# Mutating a minibinder against a DUF3060 domain-containing protein

The target was a DUF3060 domain-containing protein from Duganella.

Target sequence: MLALRTIALAGILGLAAHGAMADDAVGEVIVDKDQIAIAGNGYVRTFPCDGRRVSINGTQHNITLTGTCASLEMNGAENKVTLALAPKAVMVVAGIQQTVNWRSTGEPQQRISGVGHKIQRN

Starting minibinder sequence: SSIFNELLNALEKQVDNSDPDNPKALFRTLRVFAKDILKIAAKKGVDPEVIEQIKEKLEEISEKVVEKFQ

All structures and outcomes here were computed rather than measured, so every statement about binding is a prediction.

## Candidate 1: Ile40→Thr

With Ile40→Thr in the starting design, binding was expected to fall sharply. Ile40, on the binder's second helix, had rested against the target's Val115, and the mutant could not be placed reliably on the target. Threonine is smaller and more polar, so the loss of a hydrophobic contact may have been more than this particular interface could absorb. The starting sequence remained the working design.

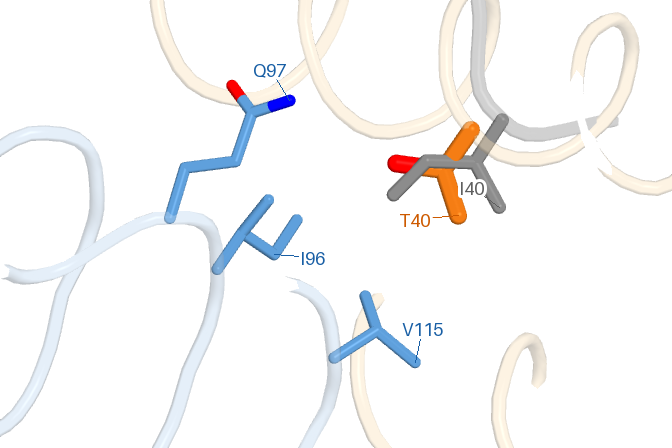
Ile40→Thr near the target's Ile96, Gln97 and Val115, with the old side chain in gray, the new one in orange and target residues in blue. Each close-up shows one of several predicted models, with close polar atoms joined by dashes; the discussion ignores those that don't recur across predictions.

## Candidate 2: Arg28→Lys and Asp36→Leu

When Arg28→Lys and Asp36→Leu were introduced, predicted binding weakened. On the second helix, Arg28 had formed a salt bridge and a backbone hydrogen bond with the target's Asp24, lain against Val26 and hydrogen-bonded to Asn41. Lysine kept the backbone bond and still touched Asn41, but lost the rest. The binder's Ala25 also slipped away from the target's Gly40.

Leu36 met the target's Glu78 and Ile96 as the aspartate had, without the clash of negative charges. The likelier culprit was therefore the lysine, whose amine cannot reproduce the broad bonding surface of a guanidinium group. Neither mutation was kept.

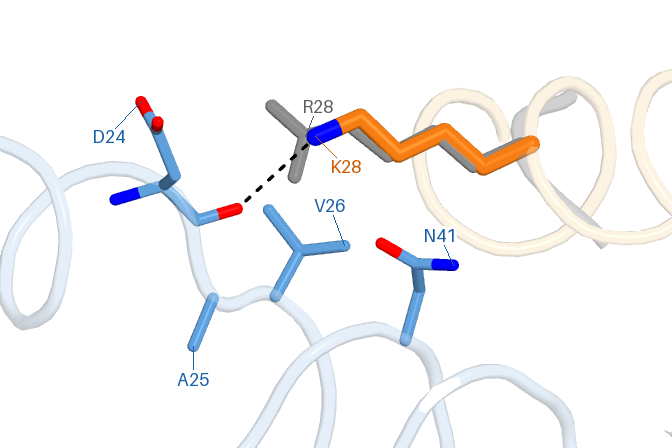
Arg28→Lys beside the target's Asp24, Ala25, Val26 and Asn41.

## Candidate 3: Asn22→Thr and Lys35→Tyr

Asn22→Thr and Lys35→Tyr left the binder's modelled hold much looser. Asn22, in the loop between the first two helices, had only grazed the target's Gly27, while Lys35, on the second helix, had formed a salt bridge with the target's Glu78. Tyrosine cannot supply that charge, but with no trustworthy complex to inspect, I could not separate this from an effect on the loop. Both were dropped.

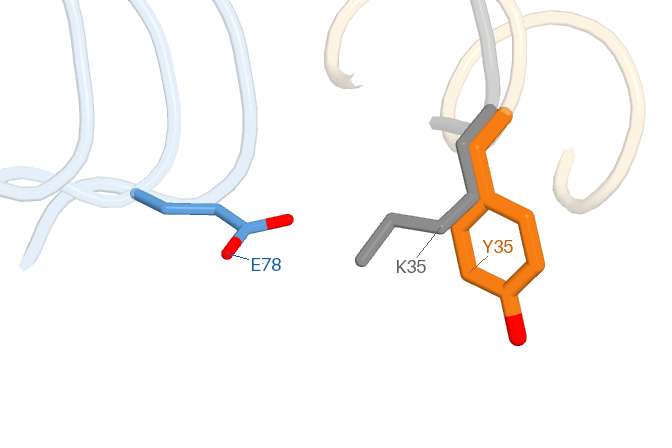
Lys35→Tyr near the target's Glu78, with the variant superimposed on the earlier pose.

## Candidate 4: Arg28→Lys, Thr29→Ile and Val32→Arg

Following Arg28→Lys, Thr29→Ile and Val32→Arg, the binder was predicted to bind far more weakly. All three lay along the second helix, where Thr29 had touched the target's Thr59, and Val32 had sat against Thr59, Gln60 and Glu78. No dependable binding mode emerged. Losing Arg28 while putting a long, charged side chain in the compact valine's place might explain this, though no single mutation could be blamed. The working design was unchanged.

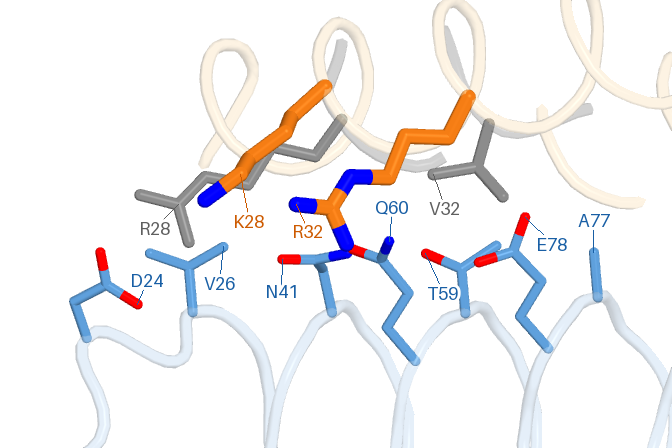
Val32→Arg and Arg28→Lys, superimposed on the earlier pose, near target residues including Asp24, Asn41, Thr59, Gln60 and Glu78.

## Candidate 5: Lys24→Leu, Ala25→Gly and Arg28→Ile

With Lys24→Leu, Ala25→Gly and Arg28→Ile, expected binding dropped steeply. The original residues, at the start of the second helix, had all leaned on the target's Val26, with Ala25 also reaching Gly40. The variant found no convincing position. Isoleucine cannot make the arginine's polar bonds and glycine tends to destabilize helices, so either could have contributed. The set was discarded.

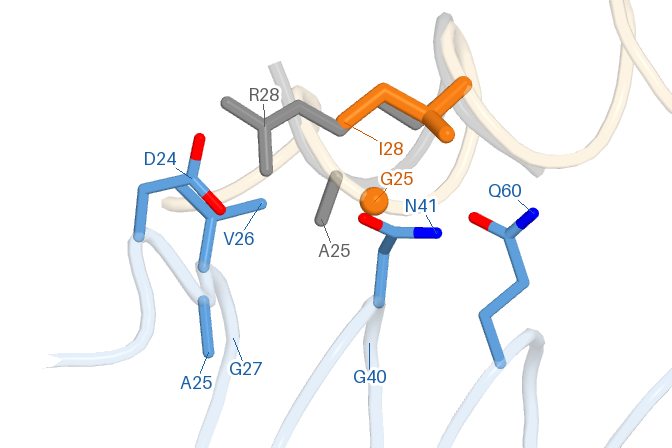
Arg28→Ile and Ala25→Gly, superimposed on the earlier pose, near target residues including Asp24, Val26, Gly40 and Asn41.

## Candidate 6: Gln14→Arg and Ile37→Thr

Introducing Gln14→Arg and Ile37→Thr greatly weakened computed binding. Gln14, on the first helix, had hydrogen-bonded to the backbone of the target's Asn75, and Ile37, on the second, had pressed against the target's Ile96. The new complex was too uncertain to read. The arginine may have been awkward to accommodate, or the threonine a poor partner for Ile96. Neither was carried forward.

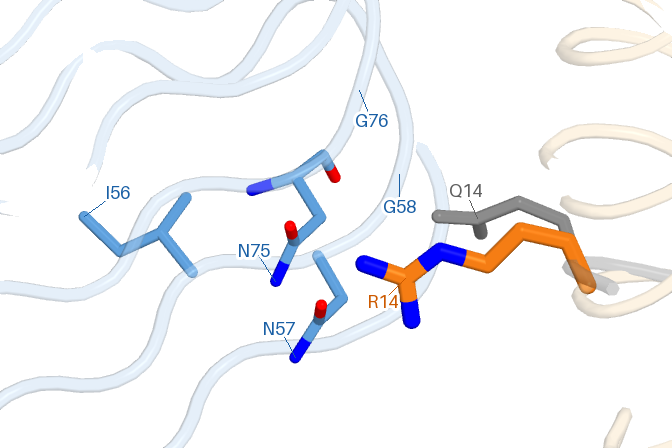
Gln14→Arg, superimposed on the earlier pose, near the target's Ile56, Asn57, Gly58, Asn75 and Gly76.

## Candidate 7: Ala25→Tyr and Phe33→Leu

Ala25→Tyr and Phe33→Leu made the predicted grip far looser, with no reliable placement. Phe33, midway along the second helix, had covered the target's Thr59, Gly76, Ala77 and Ile96, a patch that the shorter, branched leucine might have fitted poorly. Equally, tyrosine may have been too bulky where Ala25 had approached the target's Val26 and Gly40. The starting design stood.

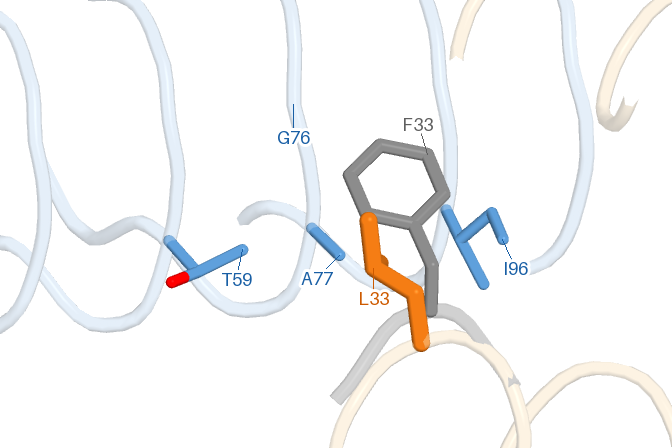
Phe33→Leu, superimposed on the earlier pose, over the target's Thr59, Gly76, Ala77 and Ile96.

## Candidate 8: Ile3→Phe, Arg28→Gln and Lys35→Arg

After Ile3→Phe, Arg28→Gln and Lys35→Arg, modelled binding was much weaker. Ile3, early in the first helix, had touched the target's Val115. Arginine at 35 preserved the charge that had paired with the target's Glu78, whereas glutamine at 28 removed the one paired with Asp24. That made me suspect position 28, but the uncertain complex could not confirm it. All three were set aside.

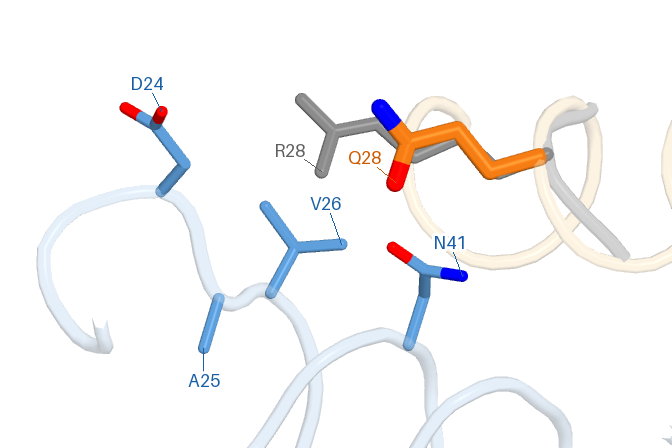
Arg28→Gln beside the target's Asp24, Ala25, Val26 and Asn41.

## Candidate 9: Ala10→Val, Gln14→Leu and Asp36→Leu

With Ala10→Val, Gln14→Leu and Asp36→Leu, binding was expected to increase. On the first helix, Ala10 had made no lasting contact, but valine reached the target's Asn75. Leu14 gave up the glutamine's backbone hydrogen bond and spread across the target's Asn57, Gly58 and Asn75. Leu36 again lay against Glu78 and Ile96 without the charge repulsion.

Elsewhere, the binder's Glu6 gained a hydrogen bond to the target's Ser113, and Leu7 reached Gly95. The binder's Ala25 lost the target's Gly40, and both Val32 and Lys35 disengaged from Glu78, so that salt bridge appeared dispensable here. Broader nonpolar coverage probably outweighed the losses, though the credit belonged to the trio. This became the working design.

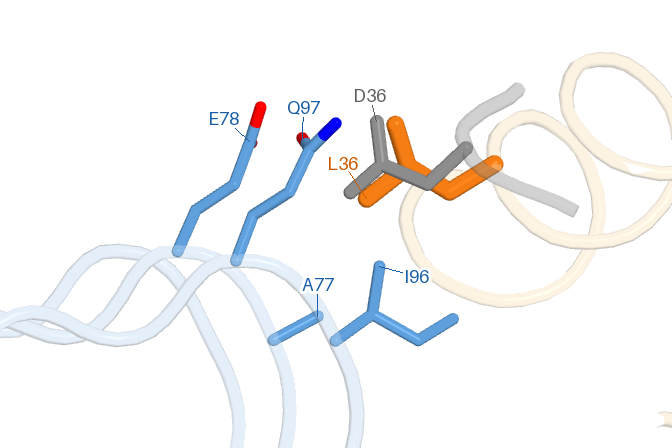
Asp36→Leu beside the target's Ala77, Glu78, Ile96 and Gln97.

## Candidate 10: Leu14→Ala and Phe33→Gln

When Leu14→Ala and Phe33→Gln entered the working design, predicted binding deteriorated severely and no credible complex formed. Alanine was presumably too short to span the target's Asn57, Gly58 and Asn75. Glutamine put a polar amide where the ring had covered Gly76, Ala77 and Ile96. Each helix thus lost a sizeable hydrophobic side chain at once, and the pair was rejected.

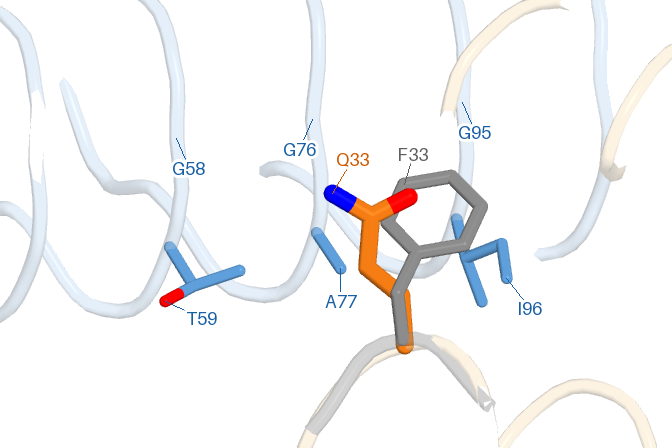
Phe33→Gln, superimposed on the earlier pose, near target residues including Gly76, Ala77 and Ile96.

## Candidate 11: Thr29→Ile and Ile40→Thr

Thr29→Ile and Ile40→Thr tightened the computed hold on the target. Where Thr29 had touched only the target's Thr59, isoleucine also reached Gly40 and Gly58. Glycines leave backbone exposed, offering a surface that a larger nonpolar side chain can cover. Meanwhile, Thr40 merely brushed the target's Ile96 and Val115, against which Ile40 had sat firmly.

The contacts pointed to Ile29 as the source of the gain, although it was not tested alone. Ile40→Thr had been very costly by itself in the starting design, so its effect seemed to depend on the surrounding interface. Both mutations joined the working design.

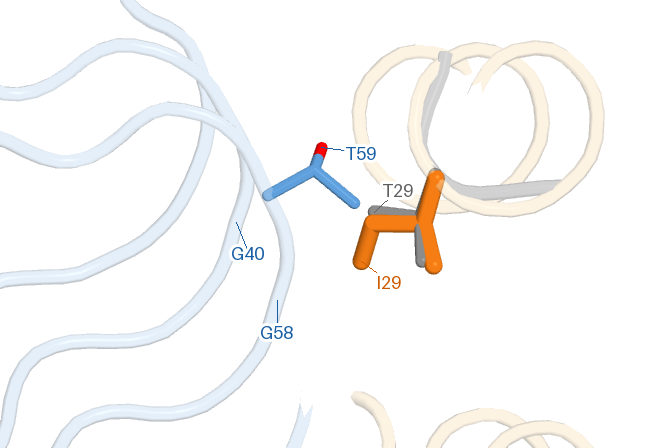
Thr29→Ile against the target's Gly40, Gly58 and Thr59.

## Candidate 12: Leu14→His

Following Leu14→His, the binder was predicted to bind more weakly. Histidine stayed against the target's Asn57 and hydrogen-bonded to the Asn75 backbone, but no longer covered Gly58. The binder's Val10 also lost the target's Asn75 and Ala94, although Phe33 picked up Thr59. This single change suggested that a close nonpolar fit was worth more here than a hydrogen bond. Leu14 stayed.

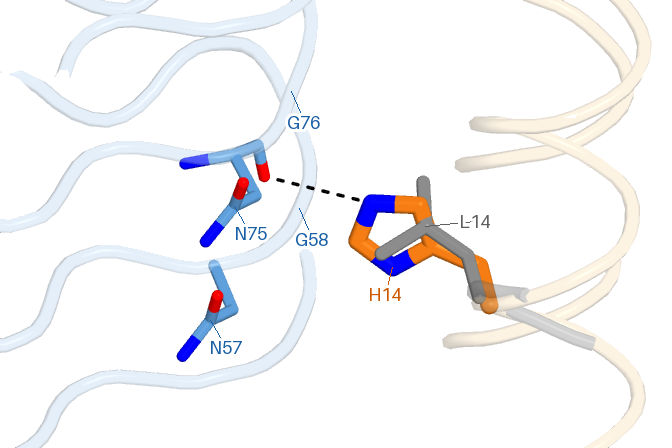
Leu14→His near the target's Asn57, Gly58, Asn75 and Gly76, with the old binder superimposed on the new pose.

## Candidate 13: Leu14→Asn and Val32→Tyr

With Leu14→Asn and Val32→Tyr, expected binding decreased. Asn14 traded the leucine's packing for hydrogen bonds to the backbone of the target's Gly58 and Asn75. Tyr32 kept the valine's contacts with Thr59 and Gln60 and added a hydrogen bond to Gln60. New polar bonds may barely repay the cost of shedding water, and the result echoed that of histidine at 14, though the tyrosine's share was unknown. Neither was retained.

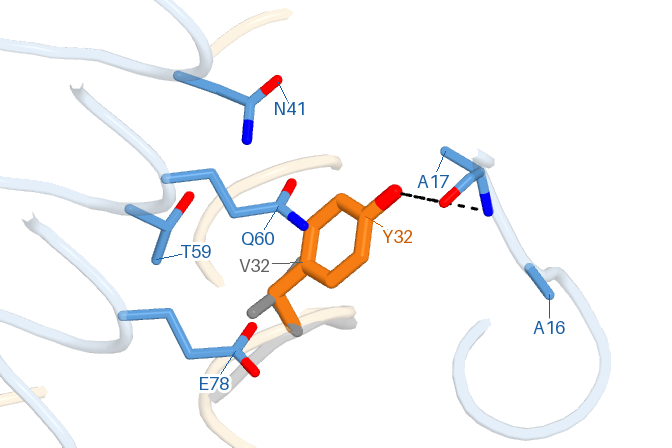
Val32→Tyr near target residues including Thr59, Gln60 and Glu78, with the old binder superimposed on the new pose.

## Candidate 14: Phe33→Met

Introducing Phe33→Met improved modelled binding. Phenylalanine had touched the target's Gly76, Ala77 and Ile96, whereas methionine kept only Gly76, and the binder's Ile37 regained contact with Ile96. These contacts did not readily explain the gain. Perhaps a flexible, unbranched hydrophobic chain let the helix settle better. Met33 entered the working design.

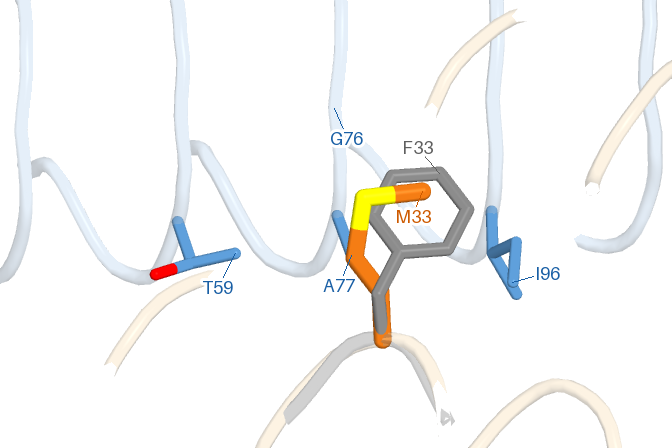
Phe33→Met near the target's Thr59, Gly76, Ala77 and Ile96, with the old binder superimposed on the new pose.

## Candidate 15: Asp19→Val and Asn22→His

Asp19→Val and Asn22→His left the predicted hold tighter. In the binder's loop, Asp19 had sat close to the target's like-charged Glu28. Valine removed that repulsion and lay against Ala39 and Asn57, while His22 made firm contact with Gly27, which the asparagine had only skimmed. The binder's Ser18 and Pro20 also reached the target's Asn57 and Glu28, respectively. The whole loop seemed to have bedded down, and both mutations were adopted.

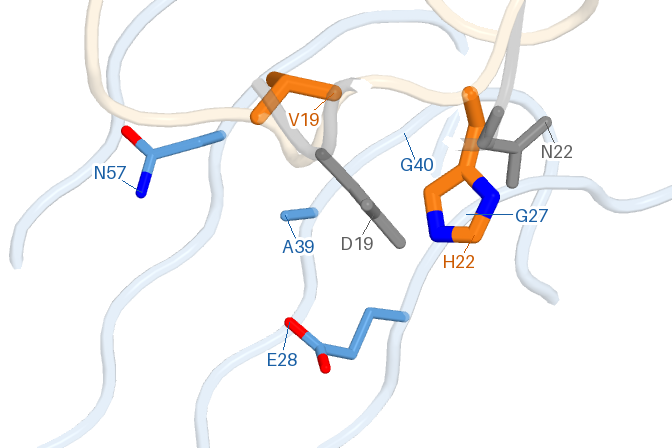
Asp19→Val and Asn22→His near the target's Gly27, Glu28, Ala39, Gly40 and Asn57, with the old binder superimposed on the new pose.

## Candidate 16: Glu6→Leu and Lys13→Asn

After Glu6→Leu and Lys13→Asn, computed binding was about as strong as before. On the first helix, Leu6 replaced the glutamate's hydrogen bond to the target's Ser113 with a nonpolar contact, apparently an even exchange. Position 13 made no consistent contact with either side chain. The working design was left as it was.

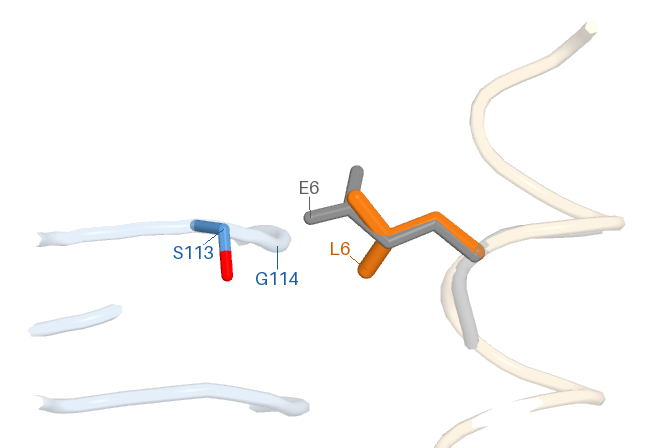
Glu6→Leu beside the target's Ser113 and Gly114.

## The final design

Candidate 15 was the best overall, with a confidently modelled interface and far better predicted binding than the start. It carried Ala10→Val, Gln14→Leu, Asp19→Val, Asn22→His, Thr29→Ile, Phe33→Met, Asp36→Leu and Ile40→Thr.

Final sequence: SSIFNELLNVLEKLVDNSVPDHPKALFRILRVMAKLILKTAAKKGVDPEVIEQIKEKLEEISEKVVEKFQ

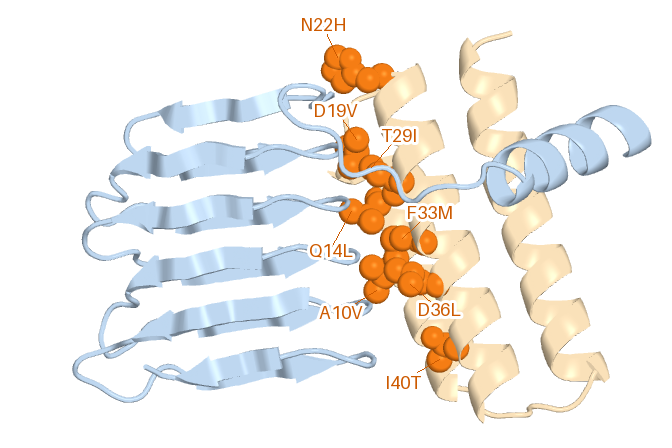
The whole final complex, with the target in pale blue, the binder in pale orange and side chains differing from the start as orange spheres.

## What this target wants from a binder

The predictions favored aliphatic side chains over the target's glycine-rich loops and adjoining strands. On the binder's first helix, that meant Leu7 against Gly95 and Ile96, Val10 against Asn75, Ala94 and Gly95, and Leu14 across Asn57, Gly58 and Asn75. On the second, it meant Ile29 over Gly40, Gly58 and Thr59, Met33 finally over Thr59, Gly76 and Ala77, and Leu36 and Ile37 against Ile96. In the binder's loop, Val19 and His22 were favored as a pair.

The main polar anchor appeared to be the binder's Arg28, bonded to the target's Asp24 and Asn41. Every candidate replacing it fared worse in the predictions, though each carried other mutations. The final model also placed the binder's Leu30, Arg31 and Leu38 against the target's N-terminal region, with Glu59 and Glu63 of the third helix salt-bridged to the target's Arg5, but no mutation probed those positions.

The predictions argued against polar replacements for the binder's Leu14, even ones that made hydrogen bonds. More tentatively, they disfavored acidic side chains facing the target's Glu28 or Glu78, and trimming hydrophobic contacts before the rest of the interface could bear the loss.